# Tuning a minibinder against a DUF2293 domain-containing protein

The starting design was a 74-residue minibinder that laid two helices against a DUF2293 domain-containing protein from Hyphomicrobiales. All structures and binding outcomes described here were computed, not measured.

Target sequence: MKRASTARRRAVDKALTLLLPWVPFADAEAIRAHVDDRKLRTLPPAIAVWLATISHVRHVHTQYDALLDEGYERDAARHFVVDEINAVLTRWRATRLLDPEVDDIGDDA

Starting binder sequence: SVREEIERLLRENRRKLEKARKAAEKRAARAAEREARGEKLPFKMSAEGIRKKLEQYRRRRNRKLARQIERVLQ

Modelled complex:
Amino acid sequence: MKRASTARRRAVDKALTLLLPWVPFADAEAIRAHVDDRKLRTLPPAIAVWLATISHVRHVHTQYDALLDEGYERDAARHFVVDEINAVLTRWRATRLLDPEVDDIGDDA
Amino acid sequence: SVREEIERLLRENRRKLEKARKAAEKRAARAAEREARGEKLPFKMSAEGIRKKLEQYRRRRNRKLARQIERVLQ
Repeated sequence: MKRASTARRRAVDKALTLLLPWVPFADAEAIRAHVDDRKLRTLPPAIAVWLATISHVRHVHTQYDALLDEGYERDAARHFVVDEINAVLTRWRATRLLDPEVDDIGDDA
Repeated sequence: SVREEIERLLRENRRKLEKARKAAEKRAARAAEREARGEKLPFKMSAEGIRKKLEQYRRRRNRKLARQIERVLQ
């Protein structure tokens, strides 16, 4: 597995700081690790950071997995947790919020 | 064909709405039982809150379907 270049690591760190000024350290580390995932590492850093952030918050800070266990389809479960995601992003002073009408919250993002 | 693609979109939307309805009504029924036993639930976890979220989902799905159909007709 190739590691991210130094330039990409710096761009990811800059994008993360701009997007999530108040993200807790543990959450930032998890997001950085997710950005290195095979699917995201080929994307522009700012896009990869956004998608990794949404995926991390959804799985770690919402009832998303519980809804899936109760039989919700993925699309519905994602809808049910949008407000929880945006509450977390707001607490982190995020410069962008999830808009379900505009954003494609796709499979692995 | 255009007709076949539109029919596919309609079936997909119906399937997603029915799955969401079944799961949400089951969750709402459990919430209603807890409320009937006297438990105070936050609105988002109440039977009413769950059903309201389901209606919001239905509206969003139908708007998405309309946009998908418009793209096919272009």

On binder helix 1, Ala23, Ala24 and Arg27 gathered around target Tyr72, with Arg27 also reaching Leu67. Arg27 and Arg30 formed salt bridges to target Glu70, while Lys16 and Lys19 met target Glu73. On helix 2, Lys53, Tyr57 and Arg60 surrounded target His79. Lys53 also paired with target Asp83, Arg61 with Asp75, and both Arg60 and Arg63 with Glu101. This design was the first baseline.

## Round 1: A23W and R61Y

Combining A23W with R61Y gave a large predicted loss. Binder Ala23 had rested against target Tyr72, and Arg61 had formed a salt bridge with target Asp75. The variant could not be placed reliably. The bulky indole, the missing charge or both may have been responsible.

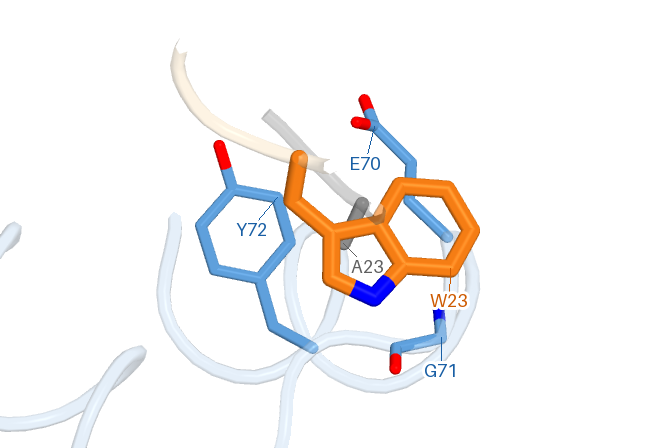
The A23W change near target Glu70, Gly71 and Tyr72, with the old side chain in gray, the new one in orange and target residues in blue. These views use one predicted model apiece and draw its polar contacts as dashes; some don't hold up in repeat predictions, and the text doesn't count them.

## Round 2: I50W and K53N

The helix 2 changes I50W and K53N were computed to be strongly unfavorable. Binder Ile50 had only grazed target Tyr72 and Phe80, whereas Lys53 had lain along His79 and Phe80 and paired with Asp83. No dependable binding mode emerged. Asparagine lacks lysine's reach and charge, and tryptophan may have crowded the interface, but their effects could not be separated.

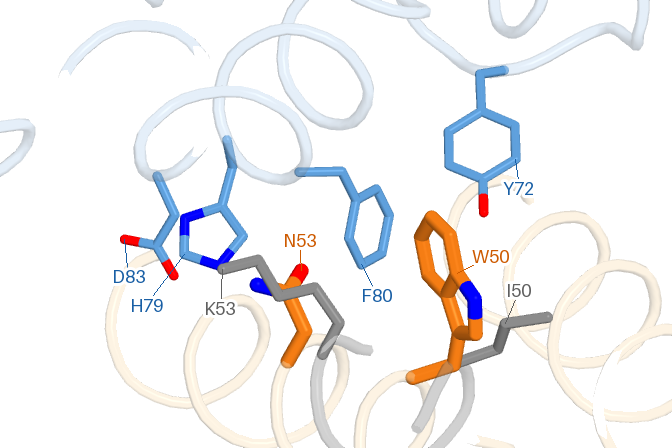
K53N and I50W beside target Tyr72, His79, Phe80 and Asp83.

## Round 3: R60M

On its own, R60M underperformed the baseline in silico. Binder Arg60 had hydrogen-bonded to target His79, leaned on His79 and Pro100, and paired with Glu101. Methionine cannot form that salt bridge or donate a side-chain hydrogen bond, which may explain why this variant's placement was uncertain.

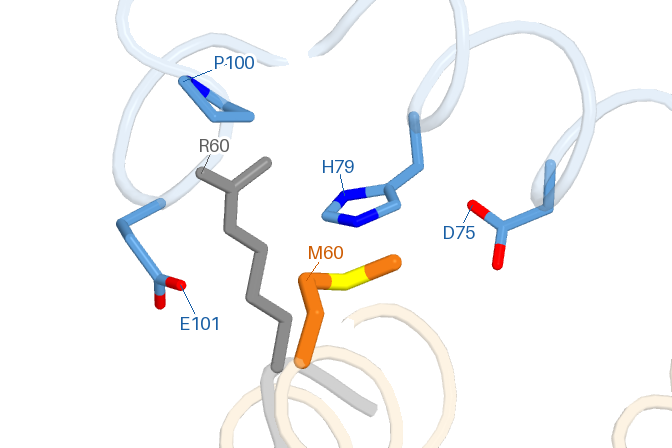
R60M with target Asp75, His79, Pro100 and Glu101.

## Round 4: A24M and Q56K

A24M and Q56K together brought a large predicted loss. Binder Ala24 had sat against target Tyr72, while Gln56 had only brushed target His79. Methionine may have been too long for a space that alanine filled, although the model offered no trustworthy pose and the new lysine could also have contributed.

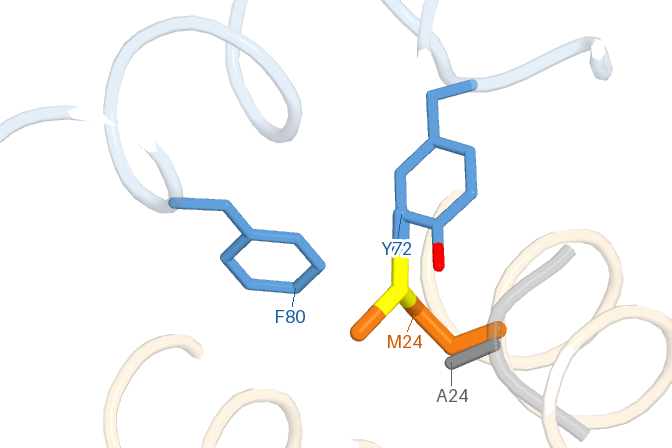
A24M next to target Tyr72 and Phe80.

## Round 5: R67H

R67H, on helix 2, left the prediction essentially unchanged and was not kept. Binder Arg67 had made only glancing contact with target Glu101, and histidine found no lasting partner. The position appeared to lie outside the working interface.

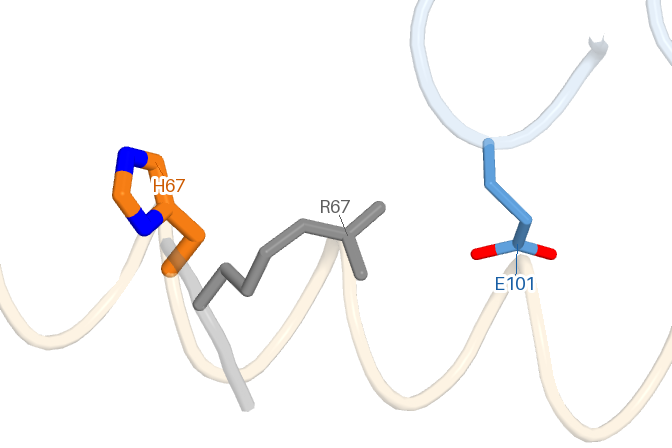
R67H and target Glu101.

## Round 6: K53E and R60E

The charge reversals K53E and R60E were computed to be highly unfavorable. Binder Lys53 had paired with target Asp83, and Arg60 with target Glu101. Glutamates would face those carboxylates with like charge, a plausible reason why the variant found no convincing pose.

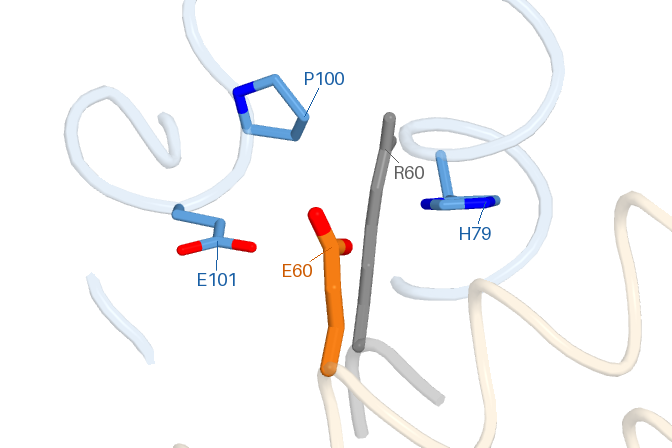
R60E near target His79, Pro100 and Glu101.

## Round 7: K44F

K44F, in the binder's loop, produced a predicted gain and became the new baseline. Lys44 had made no consistent contact, but phenylalanine settled against target Glu84. Its ring probably added nonpolar contact with the carbon portion of that side chain. Elsewhere, binder Lys16 stopped lying against target Glu73 but kept its salt bridge.

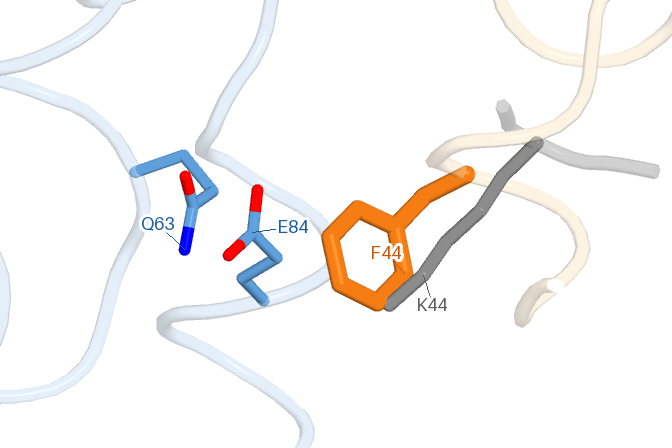
K44F with target Gln63 and Glu84.

## Round 8: R15N and K53R

With R15N and K53R, the design heavily underperformed the new baseline in silico. Binder Asn15 lost the salt bridge that Arg15 had made to target Glu73. Arg53 still touched target Phe80 but gave up lysine's contacts with His79 and Asp83, despite retaining the charge. The binder also shifted, and new contacts, including its Phe44 against target Leu67, evidently did not compensate.

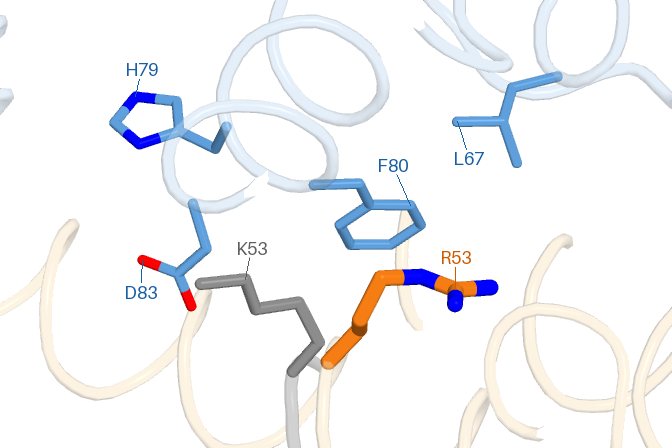
K53R among target Leu67, His79, Phe80 and Asp83.

## Round 9: K16R

The helix 1 change K16R led to a predicted loss. Arginine formed salt bridges to target Glu73 and Asp75, just as lysine had in the baseline, so the contacts did not explain the result.

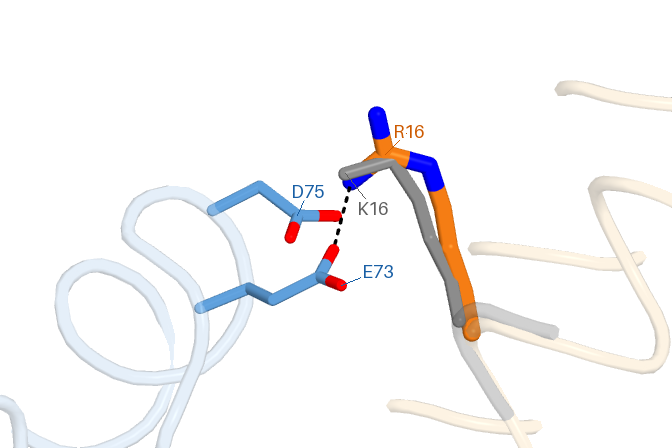
K16R beside target Glu73 and Asp75.

## Round 10: K53F

K53F alone was computed to be strongly unfavorable. Binder Lys53 had laid its carbon chain along target His79 and Phe80, hydrogen-bonded with His79 and paired with Asp83. With phenylalanine, no reliable complex was predicted. This isolated change suggested that the site wanted a slender, flexible chain with a positive tip, and that an aromatic ring was no substitute.

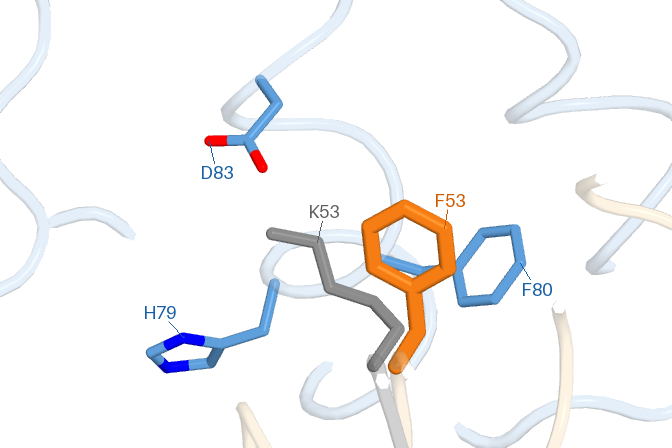
K53F with target His79, Phe80 and Asp83.

## Round 11: L10E and R60M

The pair L10E and R60M outperformed the baseline in silico, and both changes were carried forward alongside K44F. Binder position 10, on helix 1, made no stable target contact as either residue. At position 60, arginine's hydrogen bond to target His79 gave way to methionine resting against that residue. Binder Lys16 also gained close contact with target Asp75.

R60M had been unfavorable in round 3, when Arg60 still paired with target Glu101. That salt bridge was already absent here, so arginine may have been cheaper to replace. L10E could also have mattered, and neither change could be credited alone.

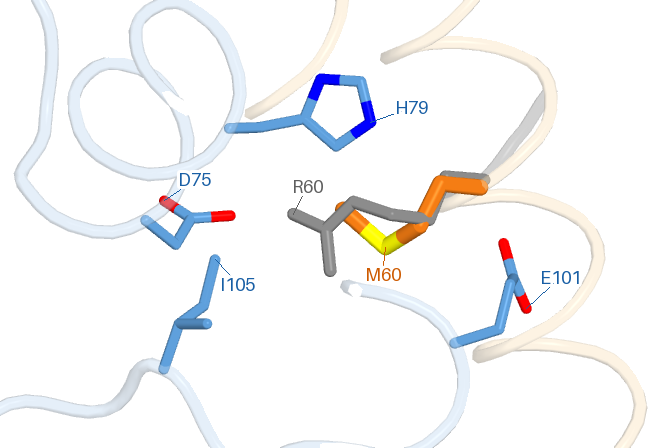
R60M near target Asp75, His79, Glu101 and Ile105.

## Round 12: Q56E

Q56E, on helix 2, caused a large predicted loss. Both glutamine and glutamate only skimmed target His79, though binder Lys16 lost its close fit against target Asp75. These small differences hardly accounted for the size of the loss. Longer-range repulsion from the acidic target surface was one possible cause.

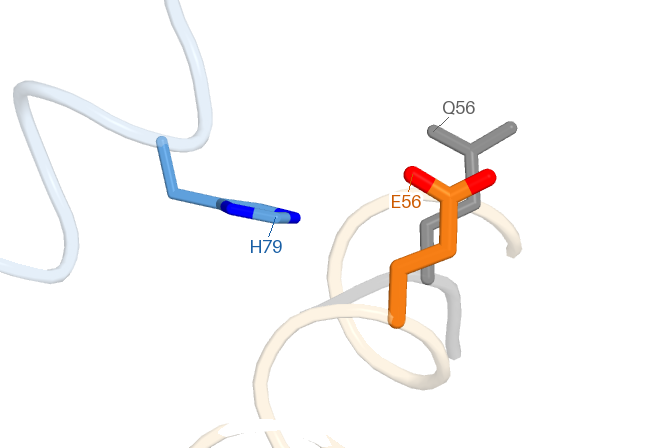
Q56E next to target His79.

## Round 13: A20H and R27V

Introducing A20H and R27V on helix 1 was computed to be very unfavorable. Binder Arg27 had hydrogen-bonded to target Gln63, stretched across Leu67, Glu70 and Tyr72, and paired with Glu70. Valine has neither the length nor the charge for that role. Binder Ala20 had lightly touched target Ala76, where histidine may not have fitted. Without a credible pose, both explanations stayed open.

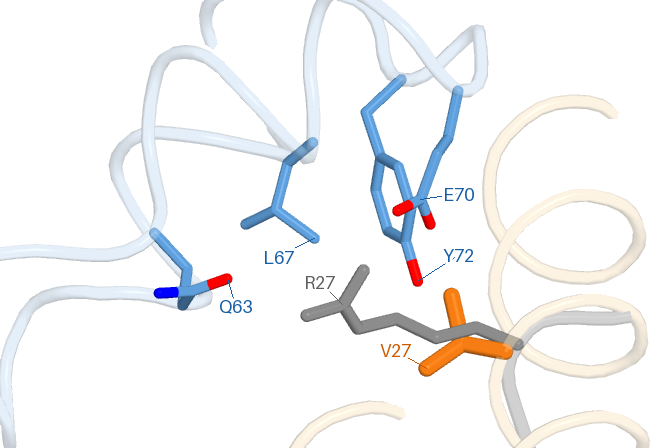
R27V laid onto the earlier design's pose, with target Gln63, Leu67, Glu70 and Tyr72.

## Round 14: A23L

A23L was computed to be roughly neutral, so the baseline kept alanine. Leucine preserved the contact with target Tyr72 and extended it to Gly71. Binder Ala24 and Lys53 gained hydrogen bonds involving the backbone, to target Tyr72 and His79 respectively. Position 23 apparently had room for a larger aliphatic side chain, but the extra contacts brought no predicted benefit.

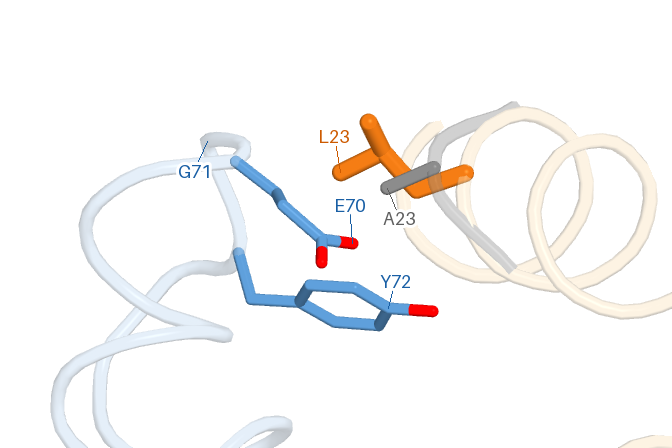
A23L beside target Glu70, Gly71 and Tyr72.

## Round 15: K53E and M60E

A variant carrying K53E and M60E underperformed by a wide margin in silico. Binder Lys53 had touched target Phe80 and paired with Asp83, while Met60 had rested on target His79. As in round 6, glutamates at both positions left the binder without a well-defined placement, consistent with repulsion from the target's acidic residues.

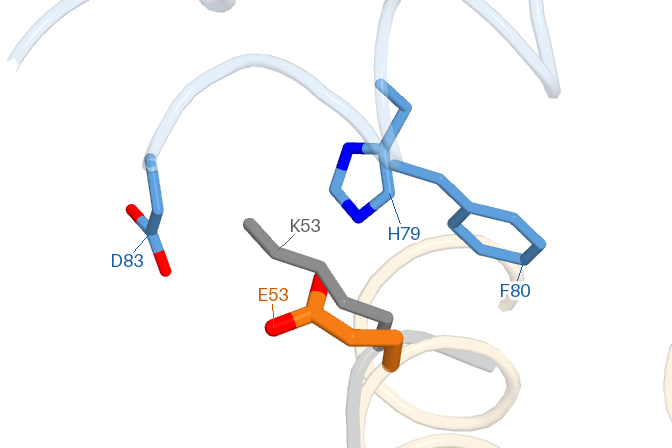
K53E near target His79, Phe80 and Asp83.

## Round 16: A20E and R27D

For A20E with R27D, the predicted loss was large. Binder Ala20 had sat at the edge of target Ala76, and Arg27 had spanned target Gln63, Leu67, Glu70 and Tyr72. The variant's pose was unresolved. Aspartate probably turned attraction to Glu70 into repulsion, and the glutamate added further negative charge beside an acidic surface.

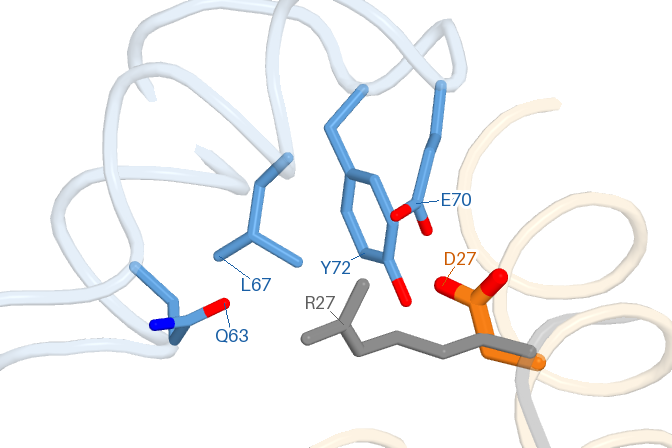
R27D laid onto the earlier design's pose, showing target Gln63, Leu67, Glu70 and Tyr72.

## Round 17: M45Q

The loop change M45Q was computed to be unfavorable. Methionine and glutamine each made only marginal contact with target Gln63, while binder Lys16 no longer nestled against target Asp75. An indirect effect through loop shape was possible, but the local contacts gave no clear reason.

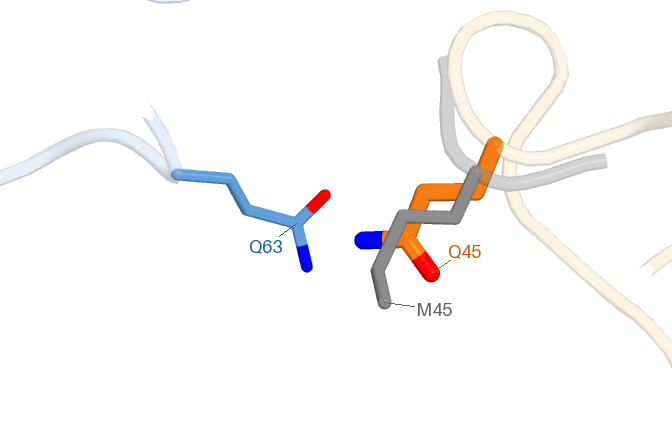
M45Q with target Gln63.

## The final design and what the target wants

The best design came from round 11 and carried L10E, K44F and R60M. It far outperformed the starting design in silico, and its interface was predicted with confidence.

Final binder sequence: SVREEIERLERENRRKLEKARKAAEKRAARAAEREARGEKLPFFMSAEGIRKKLEQYRRMRNRKLARQIERVLQ

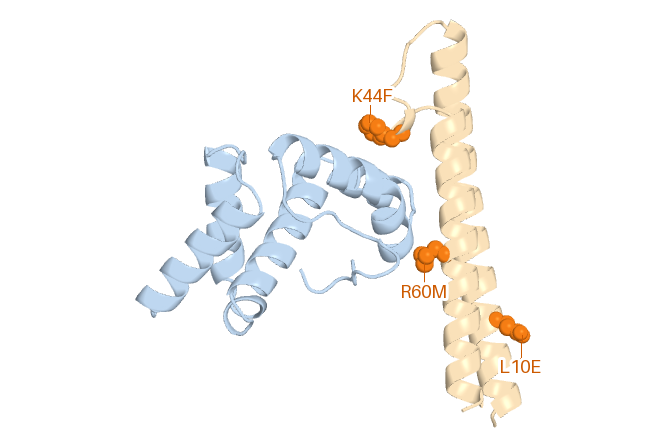
The whole final complex, with the target in pale blue, the binder in pale orange and side chains that differ from the start as orange spheres.

The predictions favored long, positive side chains facing the target's carboxylates. Binder Arg15 and Lys16 paired with target Glu73, Lys16 and Arg61 with Asp75, Arg27 and Arg30 with Glu70, Lys53 with Asp83, and Arg63 with Glu101. Lys53 and Arg27 combined charge pairing with contact against aromatic rings, and every variant that replaced either suffered a large predicted loss, although only Lys53 was changed alone. At position 16, lysine was preferred to arginine.

Among these charges, the favored design offered a close, largely nonpolar fit. Binder Ala23 and Ala24 met target Tyr72, with leucine tolerated at 23. Binder Ala24, Leu54 and Tyr57 covered target Phe80, while Tyr57 and Met60 flanked target His79. Phenylalanine at loop position 44 helped on its own, whereas methionine at 60 was favored only alongside Phe44 and Glu10.

The predictions argued against acidic residues on the binding face, directly at position 56 and in paired changes at 20, 27, 53 and 60. More tentatively, since each came with a second change, they also discouraged larger side chains at 20 and 24 and tryptophan at 23 or 50.